# Fitting a nanobody to an aromatic surface with acidic neighbors

How do you cover a patch of aromatic rings without burying the charges beside it? That is the problem posed by this site on a DUF1735 domain-containing protein from Bacteroidota. Its tyrosines and phenylalanines offer nonpolar surface, while its aspartates and glutamates need water or a suitable partner.

The target sequence: MKTQNVLIAALLLSGVLFTACEDKDYPAGLSEYEHHYYIVYVPNNNSGVTVNRSQSELLKFPVQFYSEFTRNYDAVAHYSVVTPDGVDAAVIDEDFQIVDRDGNAIQPDGNGKYSIVFPQAIKAKDTVYVKLLNNPAPGTRVVEINFEDNITPDYRVDIFSTAFRRTLTIE

The starting nanobody: QLQLVESGGGLVQAGGSMRLSCAASGSIINKPFGWHRQAPGKQRELVAAILDDEPYYDDSVKGRFTISRDNTKNTVYLQMNSLKVEDTAVYYCARVFASDLNSADYWGQGTQVTVSS

Every structure here is predicted, and every outcome comes from comparing computed interfaces, with nothing measured in the lab. Each candidate is built on the best design so far, called the reference, and judged against it. Residues are numbered sequentially along each chain, not by an antibody scheme, and CDR1 to CDR3 are the nanobody's binding loops.

## 1. p.Ser99Arg

The calculation favors p.Ser99Arg in CDR3. The starting nanobody has no reliable placement on the target, but this candidate settles with Arg99 forming salt bridges to target Asp25, Asp149 and Asp158. That acidic cluster plausibly outweighs repulsion from nearby target Arg156. The candidate becomes the reference.

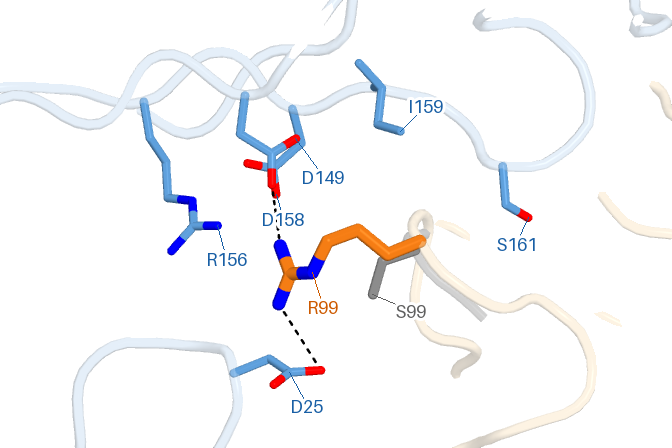
The p.Ser99Arg change, with the old side chain gray, the new one orange, and target residues including Asp25, Asp149, Arg156 and Asp158 blue. Each close-up shows one of several predicted models, with close polar atoms joined by dashes; the text goes by what most predictions agree on, which may be fewer bonds.

## 2. p.Asn30Asp

In CDR1, p.Asn30Asp is strongly disfavored. Binder Asn30 hydrogen-bonds to the backbone of target His36 and rests against target Phe69; with aspartate, the model cannot place the nanobody confidently. Aspartate has a similar shape, so the likely trouble is trading a hydrogen-bond donor for a negative charge near target Glu68.

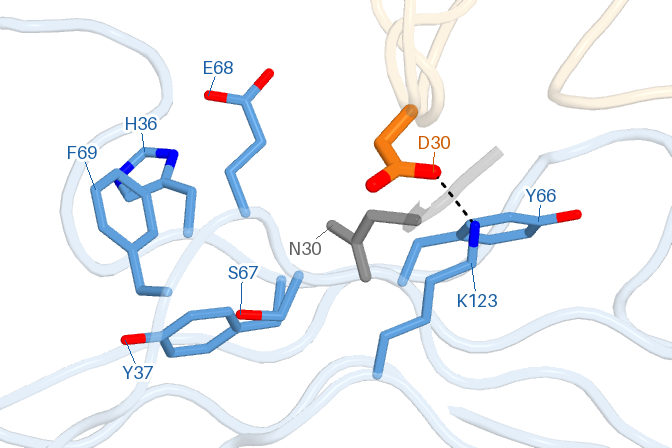
The p.Asn30Asp change among target His36, Glu68 and Phe69.

## 3. p.Pro55Thr and p.Leu101Gly

Together, p.Pro55Thr in CDR2 and p.Leu101Gly in CDR3 are heavily disfavored. In the reference, Pro55 grazes target Asn44, while Leu101 lies against target Phe160 and Thr162. The candidate has no dependable pose. Removing leucine's nonpolar bulk is a reasonable suspect, though the pair does not isolate it.

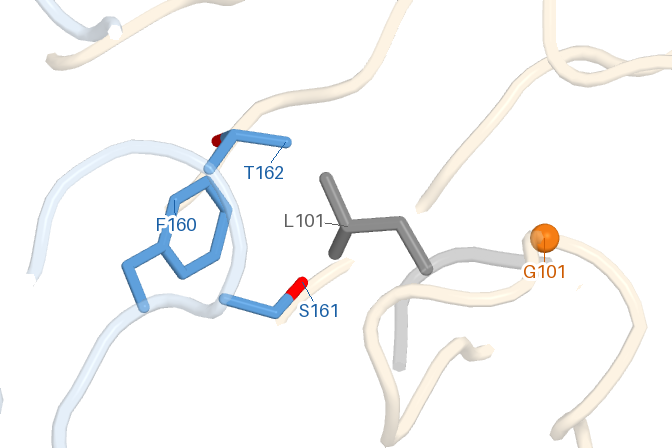
The p.Leu101Gly change, overlaid on the reference pose beside target Phe160, Ser161 and Thr162.

## 4. p.Lys31His and p.Glu54Met

Combining p.Lys31His in CDR1 with p.Glu54Met in CDR2 is strongly favored. Binder Glu54 touches and hydrogen-bonds to target Tyr66, whereas Met54 stretches across target Val40, Asn44, Tyr66 and Phe160. A flexible, uncharged chain seems well suited to this largely nonpolar patch. His31 keeps lysine's contact with target Tyr33 but leaves target Glu32.

The pose shifts, adding hydrogen bonds from binder Asn30 to the target Tyr33 backbone and from binder Asp53 to target Tyr66. The credit cannot be divided, and both changes enter the reference.

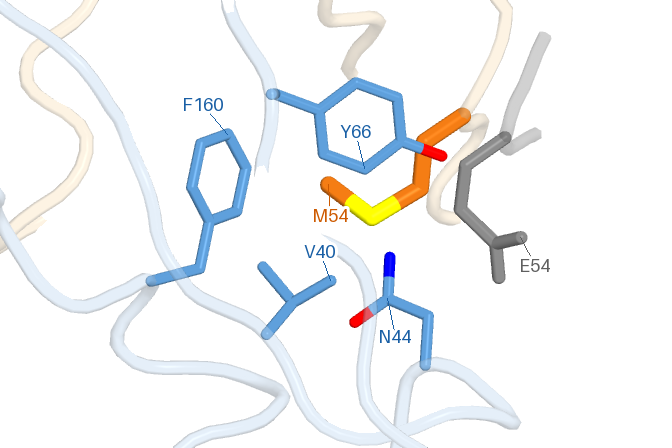
The p.Glu54Met change with target Val40, Asn44, Tyr66 and Phe160.

## 5. p.Met54Val and p.Phe97Tyr

The calculation strongly disfavors p.Met54Val paired with p.Phe97Tyr. The shorter Val54 keeps target Asn44 and Tyr66 but misses Val40 and Phe160. In CDR3, Phe97 only brushes target Tyr26 and Tyr33, and Tyr97 finds no lasting partner. As the nanobody moves, its Asn30 loses a backbone hydrogen bond to target Glu68, and its Asp52 stops packing there. Either change could contribute.

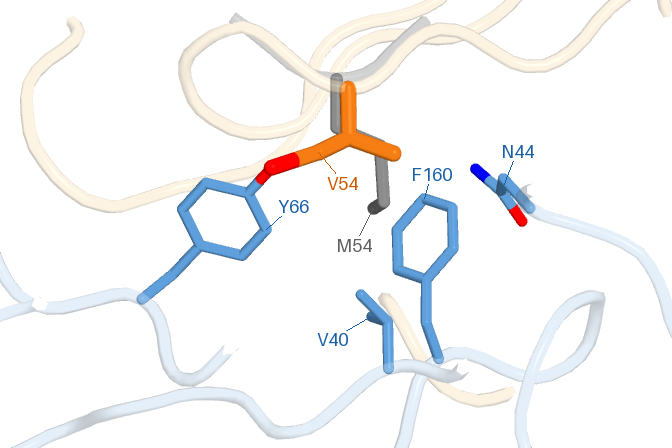
The p.Met54Val change facing target Val40, Asn44, Tyr66 and Phe160.

## 6. p.Asn30Leu and p.Asp52Glu

The pairing of p.Asn30Leu in CDR1 and p.Asp52Glu in CDR2 is favored. Leu30 gives up asparagine's hydrogen bonds to target Tyr33, His36 and Glu68, but keeps its backbone bond to target Tyr38 and nestles against Tyr38, Tyr66, Ser67, Glu68 and Phe69. Broader packing among aromatic rings may repay the lost polar bonds.

Binder Glu52 stays on target Tyr66 and near the like charge of Glu68. In the shifted pose, binder positions 52 and 53 lose salt bridges to target Lys123, as does binder Arg69 to target Glu68. Both changes are carried forward, their separate effects unknown.

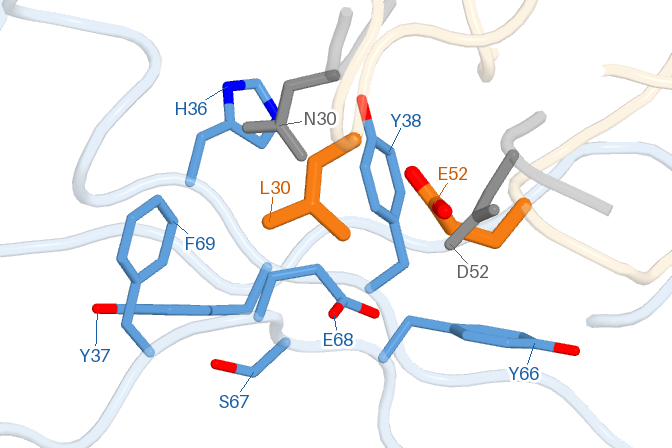
The p.Asn30Leu and p.Asp52Glu changes near target Tyr38, Tyr66, Glu68 and Phe69.

## 7. p.His31Lys and p.Tyr56His

Making p.His31Lys and p.Tyr56His leaves the prediction essentially unchanged. Lys31 still meets target Tyr33, and His56 in CDR2 still meets target Thr162, which may explain the tolerance. Binder Arg99 gains contact with target Asp149, while binder Leu30 loses its backbone bond to target Tyr38. The reference stands.

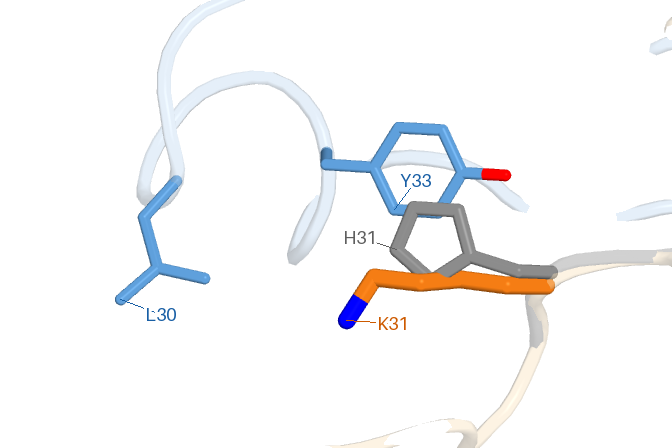
The p.His31Lys change beside the target's Leu30 and Tyr33.

## 8. p.Ile29Ser and p.Met54Val

This candidate, carrying p.Ile29Ser in CDR1 and p.Met54Val, is disfavored. Ile29 leans on target Glu68, whereas the smaller serine only skims target Tyr33 and Glu68. Val54 falls short of target Val40. Binder Pro32 also parts from target Phe160, and binder Leu51 from target Tyr66, suggesting a generally looser fit.

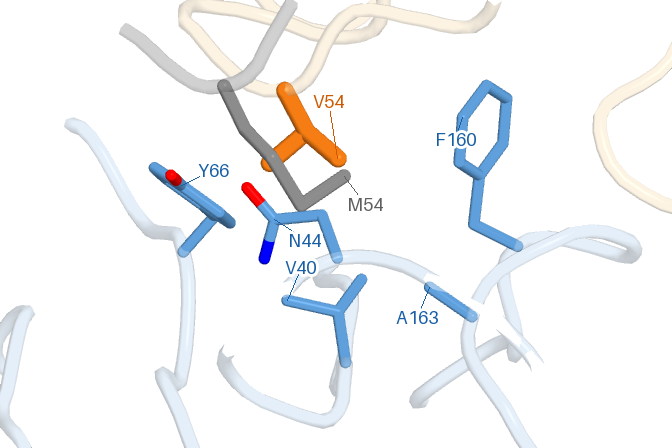
The p.Met54Val change amid target Val40, Asn44, Tyr66, Phe160 and Ala163.

## 9. p.His31Lys and p.Pro55Thr

The calculation is about neutral on p.His31Lys with p.Pro55Thr. Lys31 retains target Tyr33, while Thr55 reduces proline's backbone hydrogen bond with target Asn44 to a glancing touch. The pose shifts: binder Pro32 gains packing on target Tyr38 as binder Leu30 loses its bond there. Neither change is kept, but threonine's tolerance here adds suspicion to Gly101 in candidate 3.

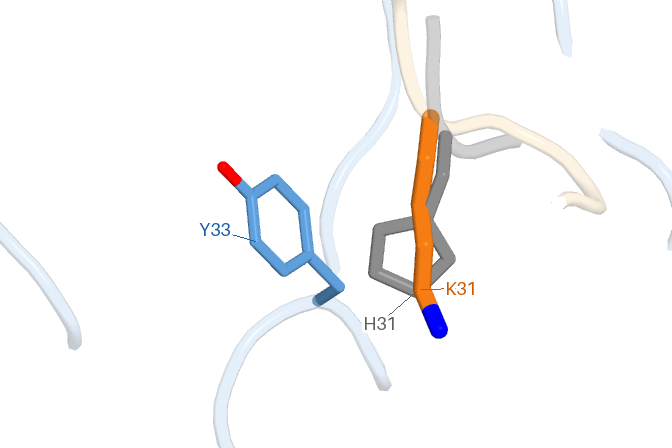
The p.His31Lys change next to target Tyr33.

## 10. p.Glu52Asp and p.Met54Phe

Within CDR2, p.Glu52Asp plus p.Met54Phe is disfavored. Asp52 regains the salt bridge to target Lys123. Phe54 lies along target Val40, Val42, Pro43 and Asn44, abandoning Tyr66 and Phe160. The nanobody shifts, and despite some new contacts elsewhere, its Leu30 loses target Tyr66, Ser67 and the backbone bond to Tyr38. The restored salt bridge apparently cannot offset this retreat from the aromatic patch.

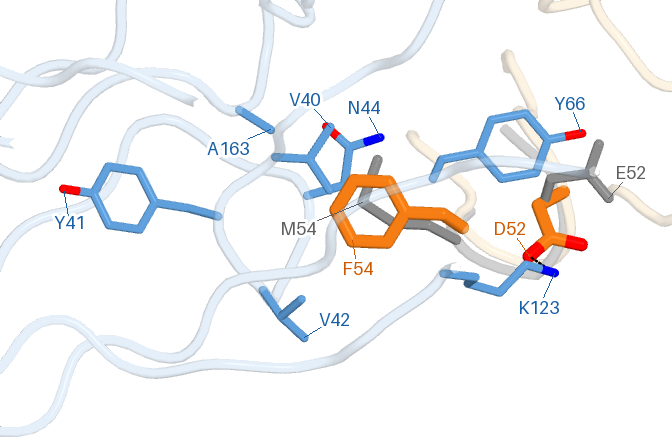
The p.Met54Phe and p.Glu52Asp changes with target Val40, Val42, Asn44, Tyr66 and Lys123.

## 11. p.Ile29Trp and p.Arg95Leu

The combination of p.Ile29Trp and p.Arg95Leu is disfavored by a wide margin. Trp29 loses isoleucine's contact with target Glu68 and finds no stable substitute. In CDR3, position 95 swaps a faint touch on target Leu30 for another on target Tyr33.

The altered pose gains contacts, including a salt bridge from binder Glu52 to target Lys123, but pulls binder Leu30 off target Tyr66 and binder Met54 and Ala98 off target Phe160. Tryptophan may be too bulky, although losing the arginine could also matter.

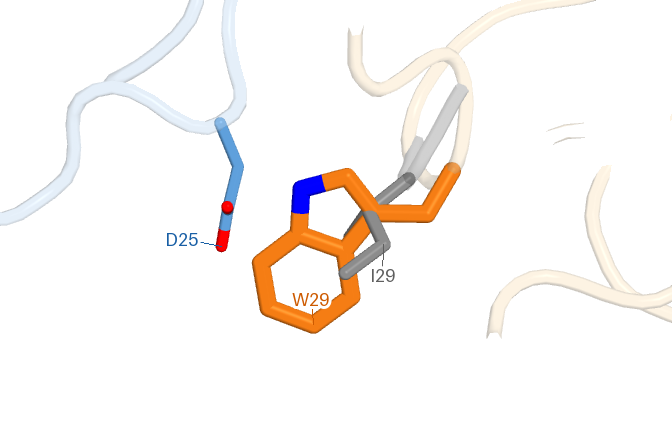
The p.Ile29Trp change, with the old binder overlaid on the new pose and target Asp25 drawn.

## 12. p.Met54Val

On its own, p.Met54Val is disfavored. Valine retains target Asn44, Tyr66 and Phe160 but loses Val40, and binder Pro32 and Leu51 again leave target Phe160 and Tyr66, respectively. Nonpolar character alone seems insufficient: position 54 also needs reach. This change could account for the outcome of candidate 8 without any cost from Ser29.

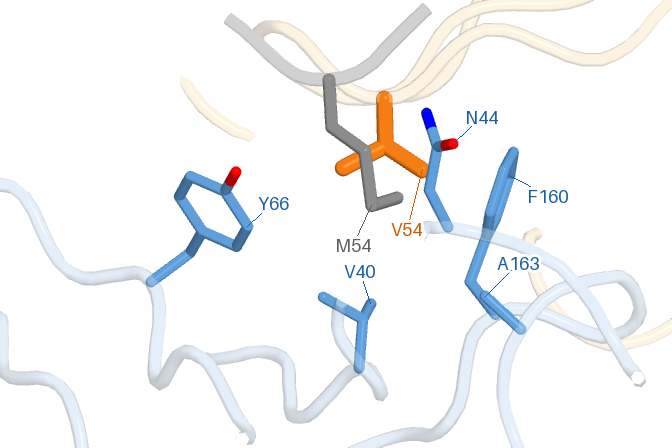
The p.Met54Val change against target Val40, Asn44, Tyr66 and Phe160.

## 13. p.His31Lys

Taken alone, p.His31Lys makes no appreciable difference to the calculation. Either side chain rests on target Tyr33. Binder Arg95 gains contact with that ring, and binder Leu30 loses its backbone bond to target Tyr38. His31 stays, but the tie suggests that Met54 drove the gain in candidate 4, albeit in a different background.

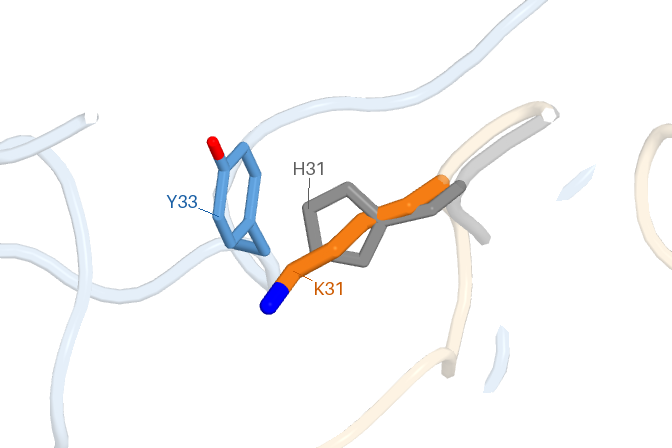
The p.His31Lys change and target Tyr33.

## 14. p.Pro55Thr and p.Ala98Tyr

Joining p.Pro55Thr to p.Ala98Tyr in CDR3 is strongly disfavored. Tyr98 preserves alanine's packing on target Tyr38 and Phe160 and its backbone bonds to Ser161, and adds hydrogen bonds to target Arg156 and Asp158. Meanwhile the pose shifts, Thr55 loses target Asn44, and binder Leu51 leaves target Tyr66. The contacts do not readily explain so large a penalty; perhaps the added ring pushes CDR2 out of place.

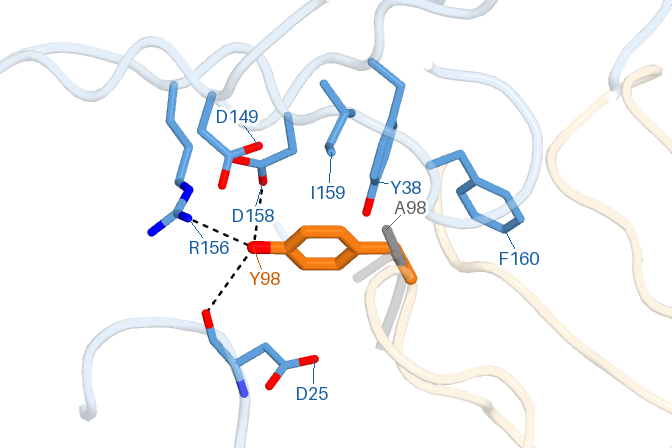
The p.Ala98Tyr change among target Tyr38, Arg156, Asp158 and Phe160.

## 15. p.Leu30Ile and p.Met54Phe

With p.Leu30Ile and p.Met54Phe, the candidate comes out about level with the reference. Ile30 keeps target Glu68, Phe69 and the backbone bond to Tyr38, trading its other packing for target Tyr33. Phe54 misses target Phe160 but covers Val40, Val42, Pro43, Asn44, Ala163 and, unlike in candidate 10, Tyr66. Spanning Val40 and Tyr66 may be what makes the ring acceptable here. Neither change is adopted.

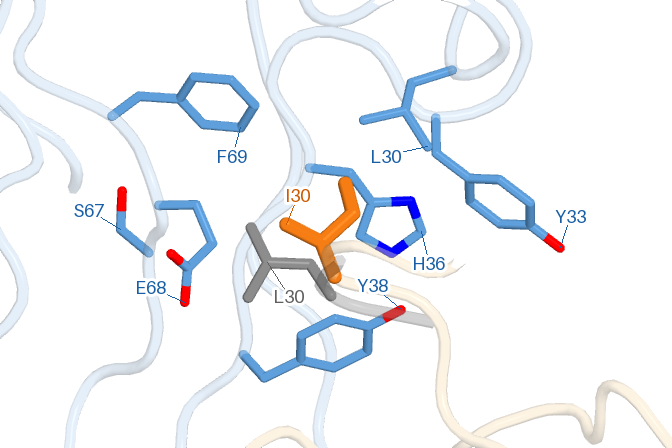
The p.Leu30Ile change surrounded by target Tyr33, Tyr38, Glu68 and Phe69.

## 16. p.Ile29Asn and p.Leu30Phe

The calculation disfavors p.Ile29Asn together with p.Leu30Phe. Asn29 makes only light contact with target Tyr33 and Glu68. Phe30 keeps the backbone bond to target Tyr38 but no longer packs against that ring or Tyr66, and the shifted pose takes binder Met54 off target Phe160. Candidate 15 tolerates similar losses, so weaker packing at position 29 or phenylalanine's bulk at position 30 may make the difference.

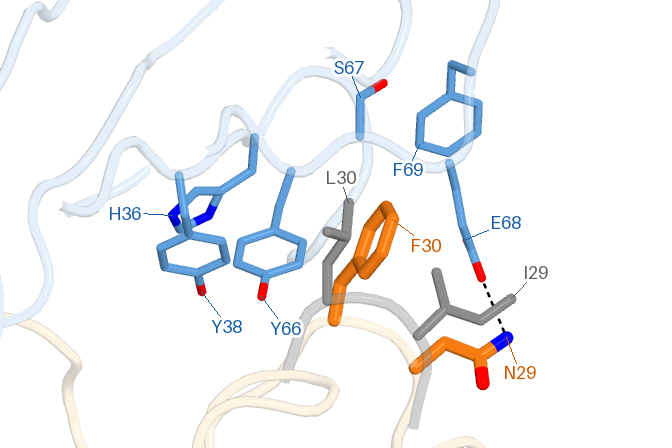
The p.Leu30Phe and p.Ile29Asn changes near target Tyr38, Tyr66, Glu68 and Phe69.

## What this target wants from a binder

The best design overall is candidate 6, carrying p.Asn30Leu, p.Lys31His, p.Asp52Glu, p.Glu54Met and p.Ser99Arg. It is strongly favored over the start, although its predicted interface is only moderately confident.

Its sequence: QLQLVESGGGLVQAGGSMRLSCAASGSIILHPFGWHRQAPGKQRELVAAILEDMPYYDDSVKGRFTISRDNTKNTVYLQMNSLKVEDTAVYYCARVFARDLNSADYWGQGTQVTVSS

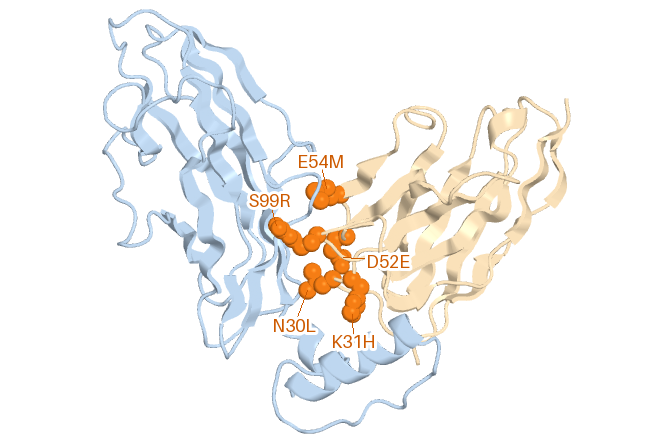
The whole final complex, with the target pale blue, the binder pale orange, and side chains that differ from the start as orange spheres.

The predictions favor nonpolar coverage of target Tyr38, Tyr66 and Phe160, supplied by binder Leu30, Pro32, Leu51, Met54, Ala98 and Leu101. Hydrogen bonds accompany this packing, from binder Asp53 to target Tyr66 and from the backbones of binder Leu30, Pro55 and Ala98 to target Tyr38, Asn44 and Ser161, respectively.

The clearest preference is at binder position 54, for an uncharged side chain long enough to reach both target Val40 and Tyr66. Position 30 appears to suit a medium aliphatic residue, while position 31 accepts histidine or lysine. Arginine is favored over serine at 99, although its early salt bridges give way to packing on target Ile159 in the final model.

The predictions argue against aspartate at binder position 30 and valine at 54. On the weaker evidence of paired changes, they also favor keeping Ile29, a small Ala98 and a substantial Leu101. Above all, they discourage collecting salt bridges or hydrogen bonds at the expense of the fit against the target's aromatic rings.